Interviewer: The surface this minibinder covers is two helices and their connecting loop, on a ParD family type II antitoxin from Cyanobacteriota.

The target is: MINITLKQEQETFIQEKLNSGEYNNIDEIITEALLLLEQKDKHYQQWVKETQDKLNIGIEQLNAGQGINSEIVINRLKNKYHTLIK

The starting binder is: MKKVVKHILKLISEGKNASEVLYEASKKARKEFKKLYKKYAKKRPSEAKEMEAFIKLAKKTEKVAKNLVKSGIKDPFENLIELLDLFISFN

Modelled complex:
């Protein structure tokens, strides 16, 4: 058996979740939190694989003539990042 | 990632094309992520997985952009540009 003493902030958060109607009881909140923690451990490897697959698709788009004009890209980058260094 | 932004603007001022900018910026981003990992991964083990993911993505982006430059392709595809923006938004 695992026993925990909650901080006041944690008790307030849990009560807000119960009052919102999103959960029927504390057991549902704990179950969801543990599931999210497990998913975090696997998240980044899946994201990397999916993103690398998107890059490979992008290479095929270039072969089909779907590249973005270099001057358009340069202007986009200049406009976006010029203000970040001021 | 401010160093990556400064490098991008410098390359643009030198007249580099979009593929060259993406290549050099991705290489710079990879190096900056590796520095962050080396400095913080042991102190912040819960964040180390995120840093590893960014290193892998920057590495792939750098390789793809390098191949575009070698092939004389100046016109990159959208996903490559979006990943650079993601690296810069880190933090």
């Amino acid at each position: 058996m695992i026993n925990i003493t909650l901080k006041q902030e944690q008790e307030t958060f849990i009560q807000e979740k119960l009052n919102s109607g999103e959960y029927n009881n504390i057991d549902e909140i704990i179950t969801e939190a543990l599931l999210l923690l497990e998913q975090k451990d696997k998240h980044y490897q899946q994201w990397v694989k999916e993103t690398q697959d998107k890059l490979n698709i992008g290479i095929e788009q270039l072969n089909a003539g779907q590249g973005i004009n270099s001057e358009i890209v340069i202007n986009r980058l200049k406009n976006k990042y010029h203000t970040l260094i001021k | 990632m401010k160093k990556v932004v400064k490098h991008i603007l410098k390359l643009i001022s030198e007249g580099k094309n979009a593929s060259e900018v993406l290549y050099e910026a991705s290489k710079k981003a990879r190096k900056e992520f590796k520095k962050l990992y080396k400095k913080y991964a042991k102190k912040r083990p819960s964040e180390a997985k995120e840093m590893e993911a960014f290193i892998k993505l920057a590495k792939k982006t750098e390789k793809v952009a390098k191949n575009l430059v070698k092939s004389g392709i100046k016109d990159p595809f959208e996903n490559l540009i979006e990943l650079l923006d993601l690296f810069i938004s880190f933090n």

Designer: Every structure and outcome here is a model's prediction, plausible but unverified by measurement. Each variant is compared with the parent sequence, the best binder so far.

Interviewer: Binder Phe77 lies against target Leu55, Gly58, Ile59 and Leu62. Which way does binding move with serine in place of Phe77?

Designer: Upward, in the prediction, and serine joins the parent sequence. It hydrogen-bonds to the target's Gln61 and Gly58 backbone, suggesting that a small polar residue suits this loop position.

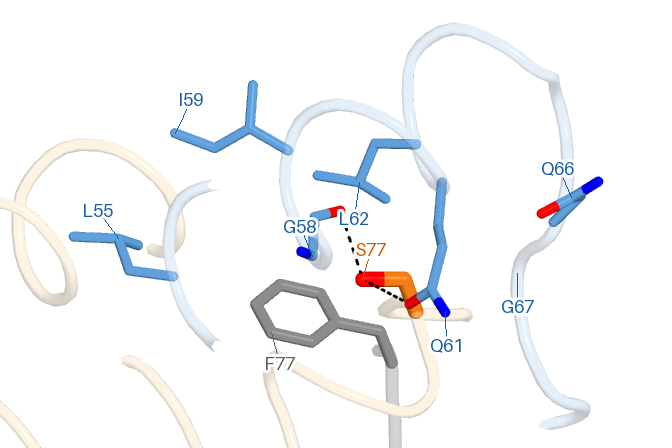
Serine (orange) in place of Phe77 (gray), with target Gly58, Gln61 and Leu62 (blue). In every panel, a dashed line is a polar contact in that particular model; a bond that most other predictions lack is treated as absent in the text.

Interviewer: Binder Phe54 touches target Trp47 and Val48, while binder Glu78 contacts target Gln61 and Ile68 and salt-bridges Arg76. What do you anticipate from isoleucine in place of Phe54 and alanine in place of Glu78?

Designer: Essentially no predicted change, so the parent stays. Isoleucine keeps both contacts, while alanine keeps only target Ile68, so the salt bridge may be dispensable.

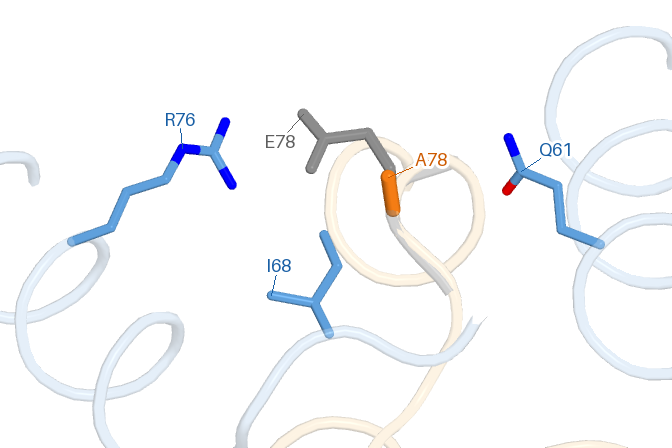
Alanine in place of Glu78, with target Gln61, Ile68 and Arg76.

Interviewer: Binder Phe87 grazes target Thr51. Does aspartate in place of both Glu78 and Phe87 raise binding?

Designer: It doesn't; predicted binding falls sharply. Asp78 keeps the bridge to target Arg76, and Asp87 hardly reaches target Trp47. A charge in that hydrophobic neighborhood may be costly, but neither replacement is isolated.

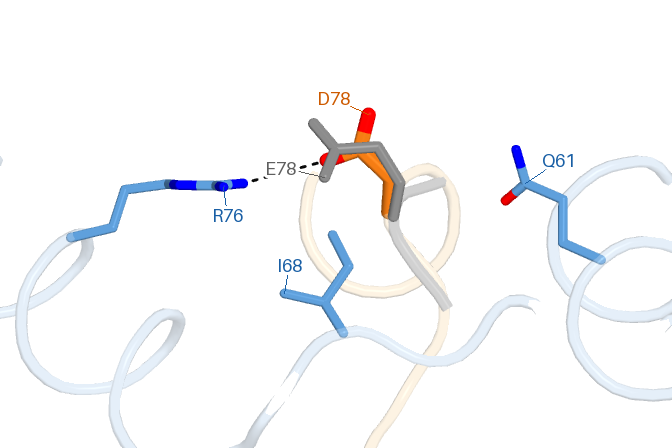
Aspartate in place of Glu78, with target Ile68 and Arg76.

Interviewer: True or false: leucine in place of Glu78, the partner of target Arg76, boosts affinity.

Designer: False; computed affinity stays level. Leucine rests on target Ile68 without the salt bridge, again suggesting that the charge is optional.

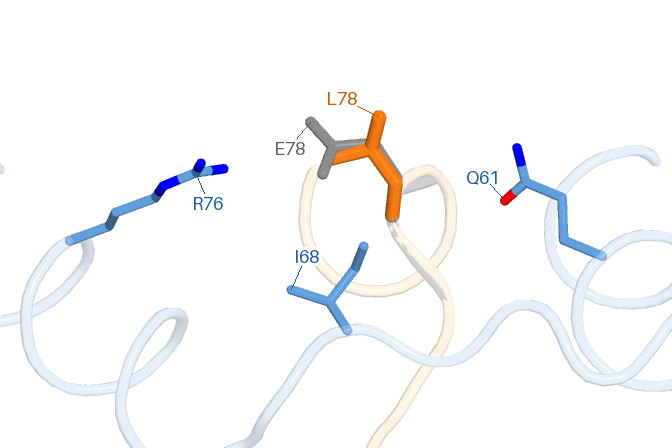
Leucine in place of Glu78, with target Ile68 and Arg76.

Interviewer: Binder Ile81 sits against target Val73. Does glutamate in place of Ile81 improve on the parent sequence?

Designer: No, predicted binding declines steeply. The model cannot place this variant reliably, so its contacts are unknown. Burying a charge against a hydrophobic surface is a plausible cause.

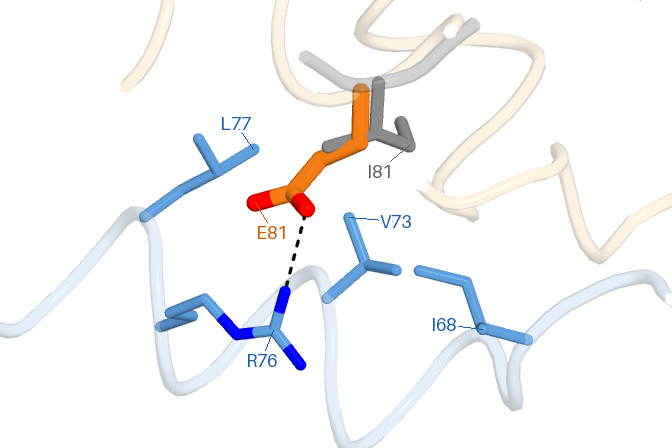
Glutamate in place of Ile81, with target Val73 and Leu77.

Interviewer: Binder Phe54 meets target Trp47 and Val48, and binder Lys74 brushes target Ser70. Where does binding go with proline in place of Phe54 and arginine in place of Lys74?

Designer: Strongly upward in the model, and both are carried forward. Proline keeps target Trp47, which binder Leu57 now also touches, and arginine still only brushes target Ser70. Binder Glu50 gains bonds to target Lys40 and Tyr44. Proline may reshape its helix favorably, though the credit belongs to the pair.

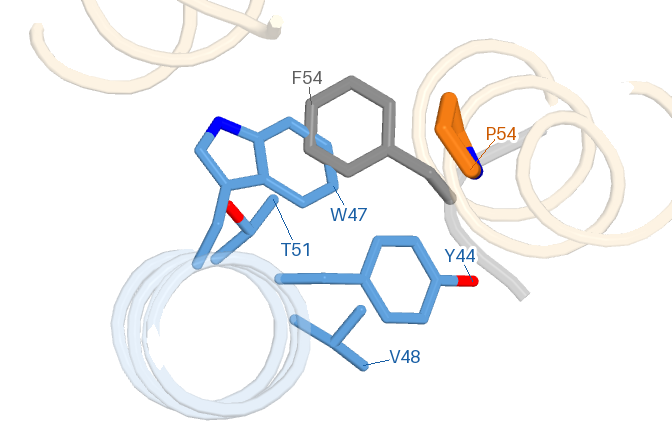
Proline in place of Phe54, with target Tyr44, Trp47 and Val48.

Interviewer: Binder Leu86 contacts target Trp47, Glu50, Thr51 and Lys54. What would glutamine in place of Leu86 do?

Designer: Essentially nothing to predicted binding. Glutamine loses target Glu50 but hydrogen-bonds to Thr51, perhaps an even trade.

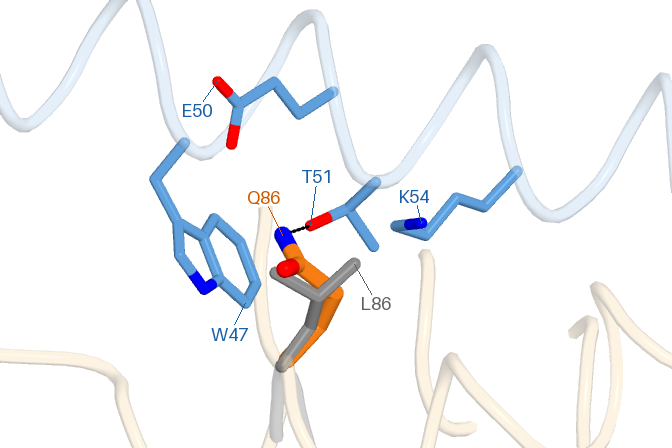
Glutamine in place of Leu86, with target Trp47, Thr51 and Lys54.

Interviewer: The binder's Glu50 touches target Tyr44 and pairs with Lys40, close to Asp41. Does arginine in place of Glu50 raise binding?

Designer: It does in the prediction, and it enters the parent sequence. Arginine keeps target Tyr44, while binder Glu47 takes over the bridge to target Lys40. Relieving repulsion from target Asp41 may outweigh the new positive charge beside that lysine.

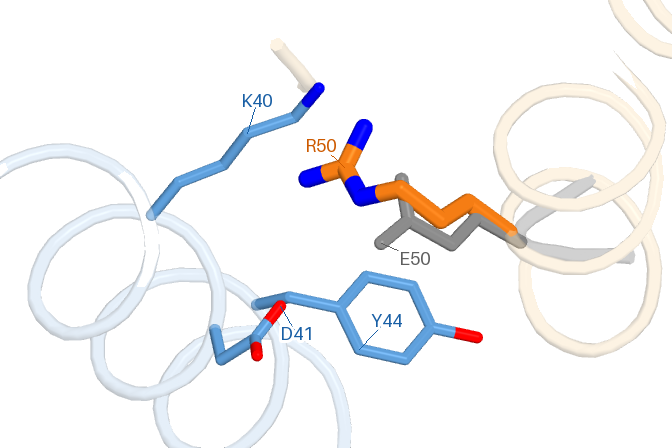
Arginine in place of Glu50, with target Lys40, Asp41 and Tyr44.

Interviewer: Binder Ser77 hydrogen-bonds to the target's Gly58 backbone. True or false: tyrosine in place of Ser77 boosts affinity.

Designer: False; expected affinity drops greatly. Tyrosine reaches target Gly65, Gln66 and Gly67 but abandons Gly58. Like phenylalanine, it is probably too bulky to sit well here.

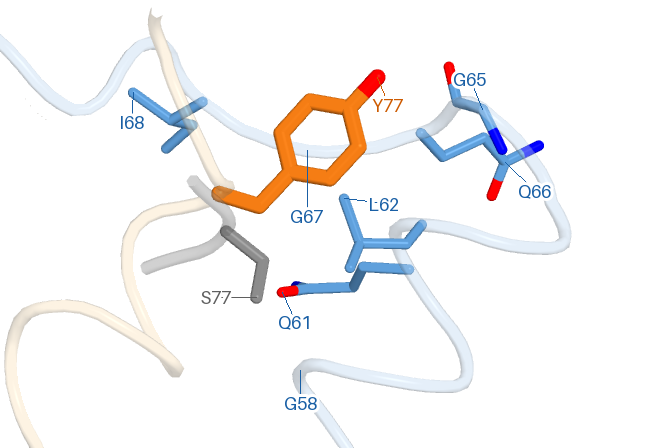
Tyrosine in place of Ser77, with target Gly58, Gly65 and Gly67.

Interviewer: Binder Val21 scarcely reaches target Ile74 and Leu77. Is binding better with phenylalanine in place of Val21?

Designer: No, modelled binding declines. The ring makes fuller contact with both, but may crowd the way the helices meet.

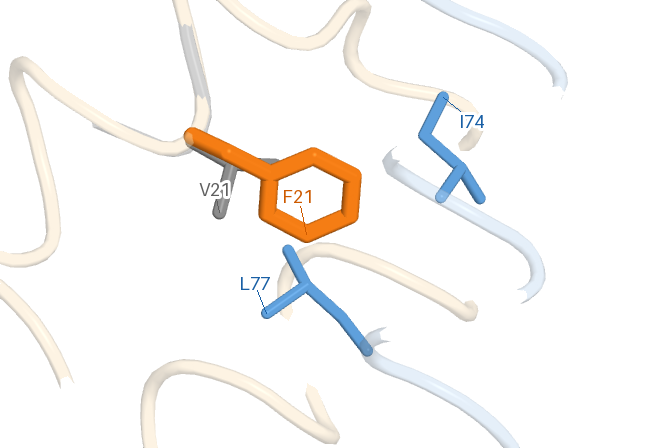
Phenylalanine in place of Val21, with target Ile74 and Leu77.

Interviewer: Binder Lys6 skims target Ile85. Which direction does methionine in place of Lys6 take binding?

Designer: Neither, by prediction. Methionine settles against target Ile85, a contact perhaps too peripheral to matter.

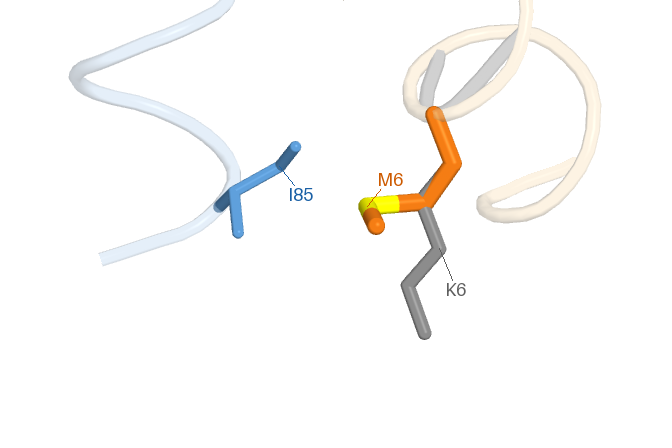
Methionine in place of Lys6, with target Ile85.

Interviewer: What do you expect from tyrosine in place of Val21, at that light contact with target Ile74 and Leu77?

Designer: A predicted decline. Tyrosine engages both, but binder Ile81 loses target Leu77 and binder Leu9 loses target Tyr81. Both aromatic replacements point to limited room.

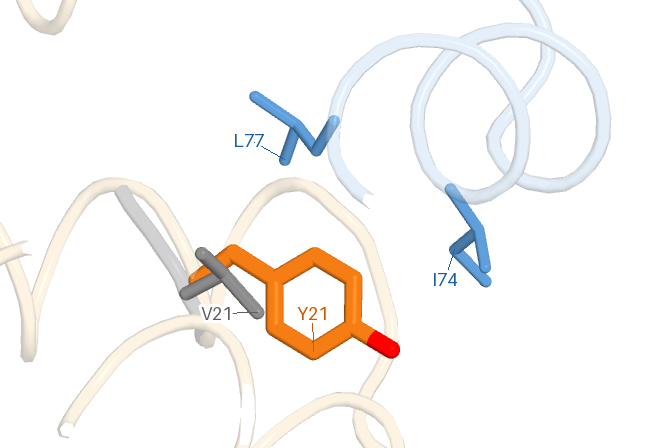
Tyrosine in place of Val21, with target Ile74 and Leu77.

Interviewer: Binder Ala53 touches target Val48, and binder Leu86 lies by target Trp47 and Thr51. Does glutamate in place of Ala53, with glutamine in place of Leu86, raise binding?

Designer: It doesn't; computed binding is flat. Glutamate keeps target Val48 and glutamine again bonds to target Thr51, so both sites seem to tolerate polar groups.

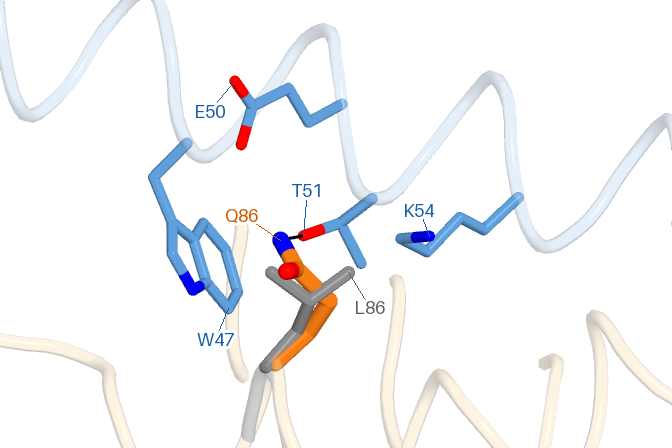
Glutamine in place of Leu86, with target Trp47 and Thr51.

Interviewer: Binder Arg74 grazes target Ser70, while binder Asp85 salt-bridges target Lys80 and hydrogen-bonds to Tyr81. True or false: glutamine in place of Arg74 plus asparagine in place of Asp85 boosts affinity.

Designer: False; predicted affinity holds steady. Asparagine loses the salt bridge but still meets both target residues, and glutamine stays marginal. Neither charge appears essential.

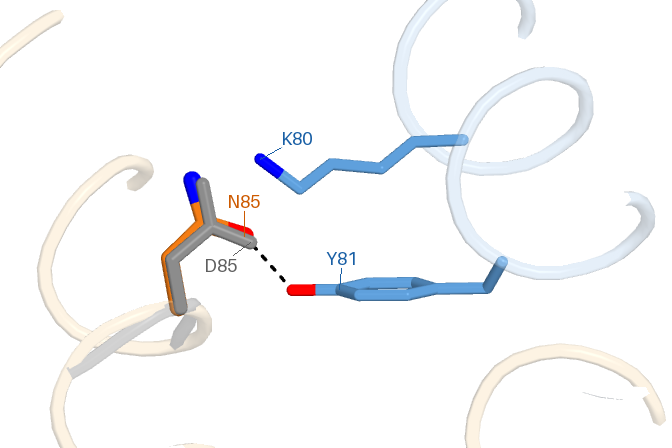
Asparagine in place of Asp85, with target Lys80 and Tyr81.

Interviewer: Binder Ser77 nestles against target Gly58, Gln61 and Leu62. Does threonine in place of Ser77 beat the parent sequence?

Designer: No, predicted binding is on a par. Threonine preserves the hydrogen bond to the target's Gly58 backbone, consistent with a preference for a small hydroxyl-bearing side chain.

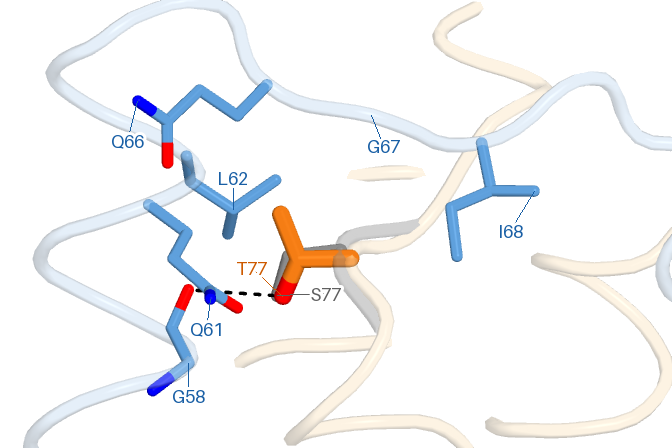
Threonine in place of Ser77, with target Gly58, Gln61 and Leu62.

Interviewer: Binder Leu9 rests on target Tyr81 and Ile85. How does binding shift with methionine in place of Leu9?

Designer: No shift is predicted. Methionine adds target Lys78 and His82, but leucine may already cover what matters.

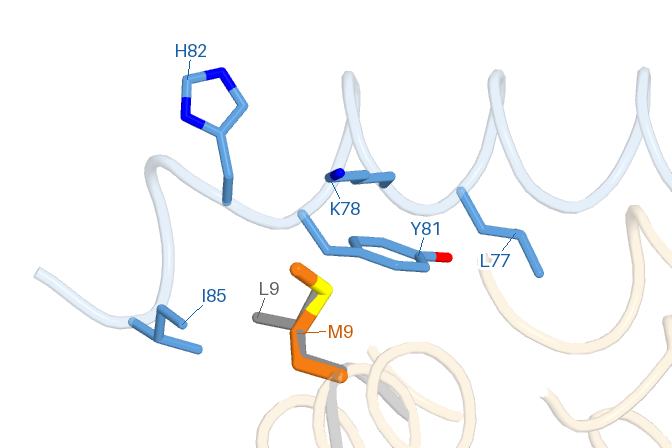
Methionine in place of Leu9, with target Lys78, Tyr81, His82 and Ile85.

Interviewer: Binder Asn79 touches target Lys54 and Ile57 and hydrogen-bonds to Gln61. What would follow from glutamate in place of Asn79?

Designer: Essentially no change in computed binding. A new salt bridge to target Lys54 may offset the loss of a hydrogen bond to target Gln61.

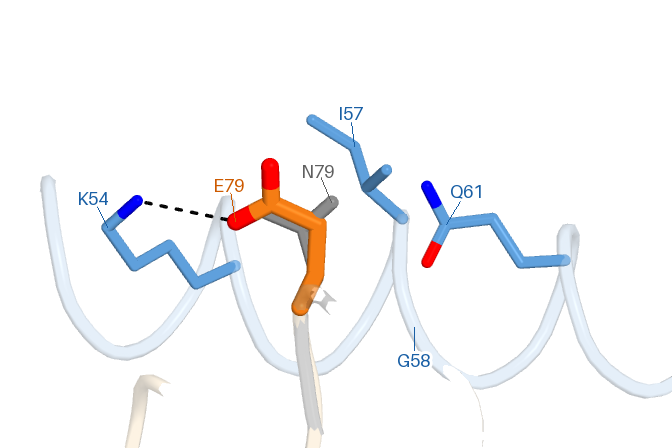
Glutamate in place of Asn79, with target Lys54, Ile57 and Gln61.

Interviewer: Binder Pro76 shares a backbone hydrogen bond with target Ile68. Does tyrosine in place of Pro76, with aspartate in place of Asn79 beside target Gln61, raise binding?

Designer: It doesn't; it lowers predicted binding. The backbone bond survives and aspartate pairs with target Lys54, but binder Asp75 loses target Ile68, Asn69 and Ser70. Removing proline may loosen the binder's loop, although either replacement could be responsible.

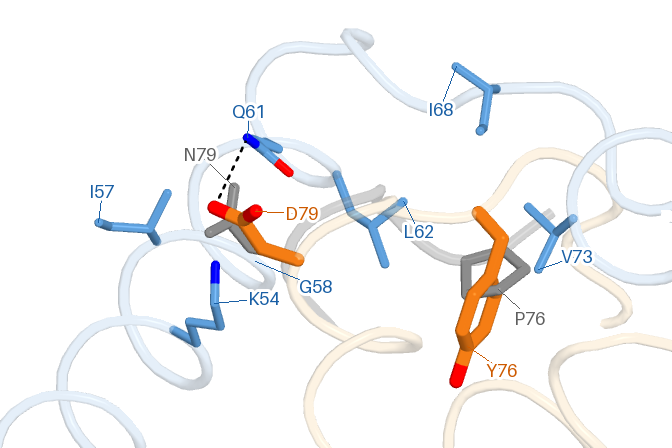
Tyrosine in place of Pro76 and aspartate in place of Asn79, with target Lys54, Gln61 and Ile68.

Interviewer: Binder Leu68 leans on target Leu62. True or false: proline in place of Leu68 boosts affinity.

Designer: False; modelled affinity stays level. Proline keeps that contact. It often disrupts helices, and the contacts don't explain its tolerance here.

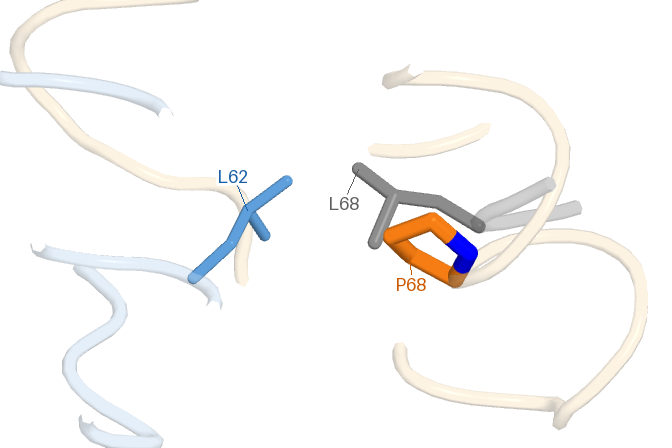
Proline in place of Leu68, with target Leu62.

Interviewer: Which design comes out best overall?

Designer: The one carrying Arg50, Pro54, Arg74 and Ser77, which is predicted to bind far better than the start, with a confidently modelled interface.

Its sequence is: MKKVVKHILKLISEGKNASEVLYEASKKARKEFKKLYKKYAKKRPSEAKRMEAPIKLAKKTEKVAKNLVKSGIRDPSENLIELLDLFISFN

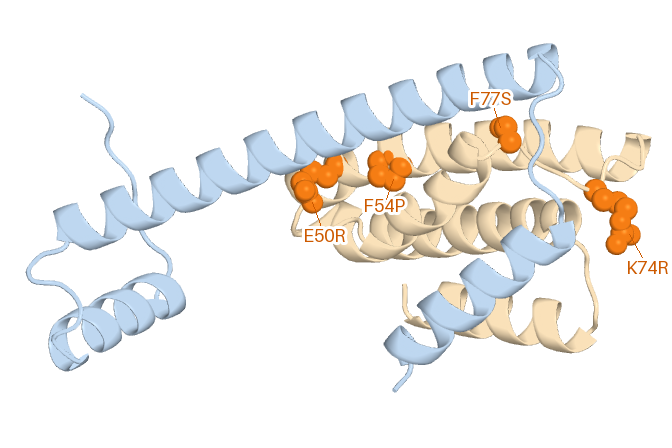
The final complex, with the target pale blue, the binder pale orange and replaced side chains as orange spheres.

Interviewer: What does this target want from a binder?

Designer: The predictions favor a small hydroxyl-bearing residue at binder position 77, bonding to the target's Gly58 backbone, and a hydrophobic one at 81, against target Val73 and Leu77. Near target Tyr44 and Trp47, they favor binder arginine over glutamate at 50, and proline at 54, whose benefit is seen only alongside Arg74. The salt bridges from binder positions 78 and 85 look optional, and extra methionine contacts at 6 or 9 add little.

In the binder, the predictions argue against aromatic rings at 21 or 77, glutamate at 81, aspartates together at 78 and 87, and tyrosine at 76 combined with aspartate at 79. They favor side chains that fit the available space over those that simply touch more of the target.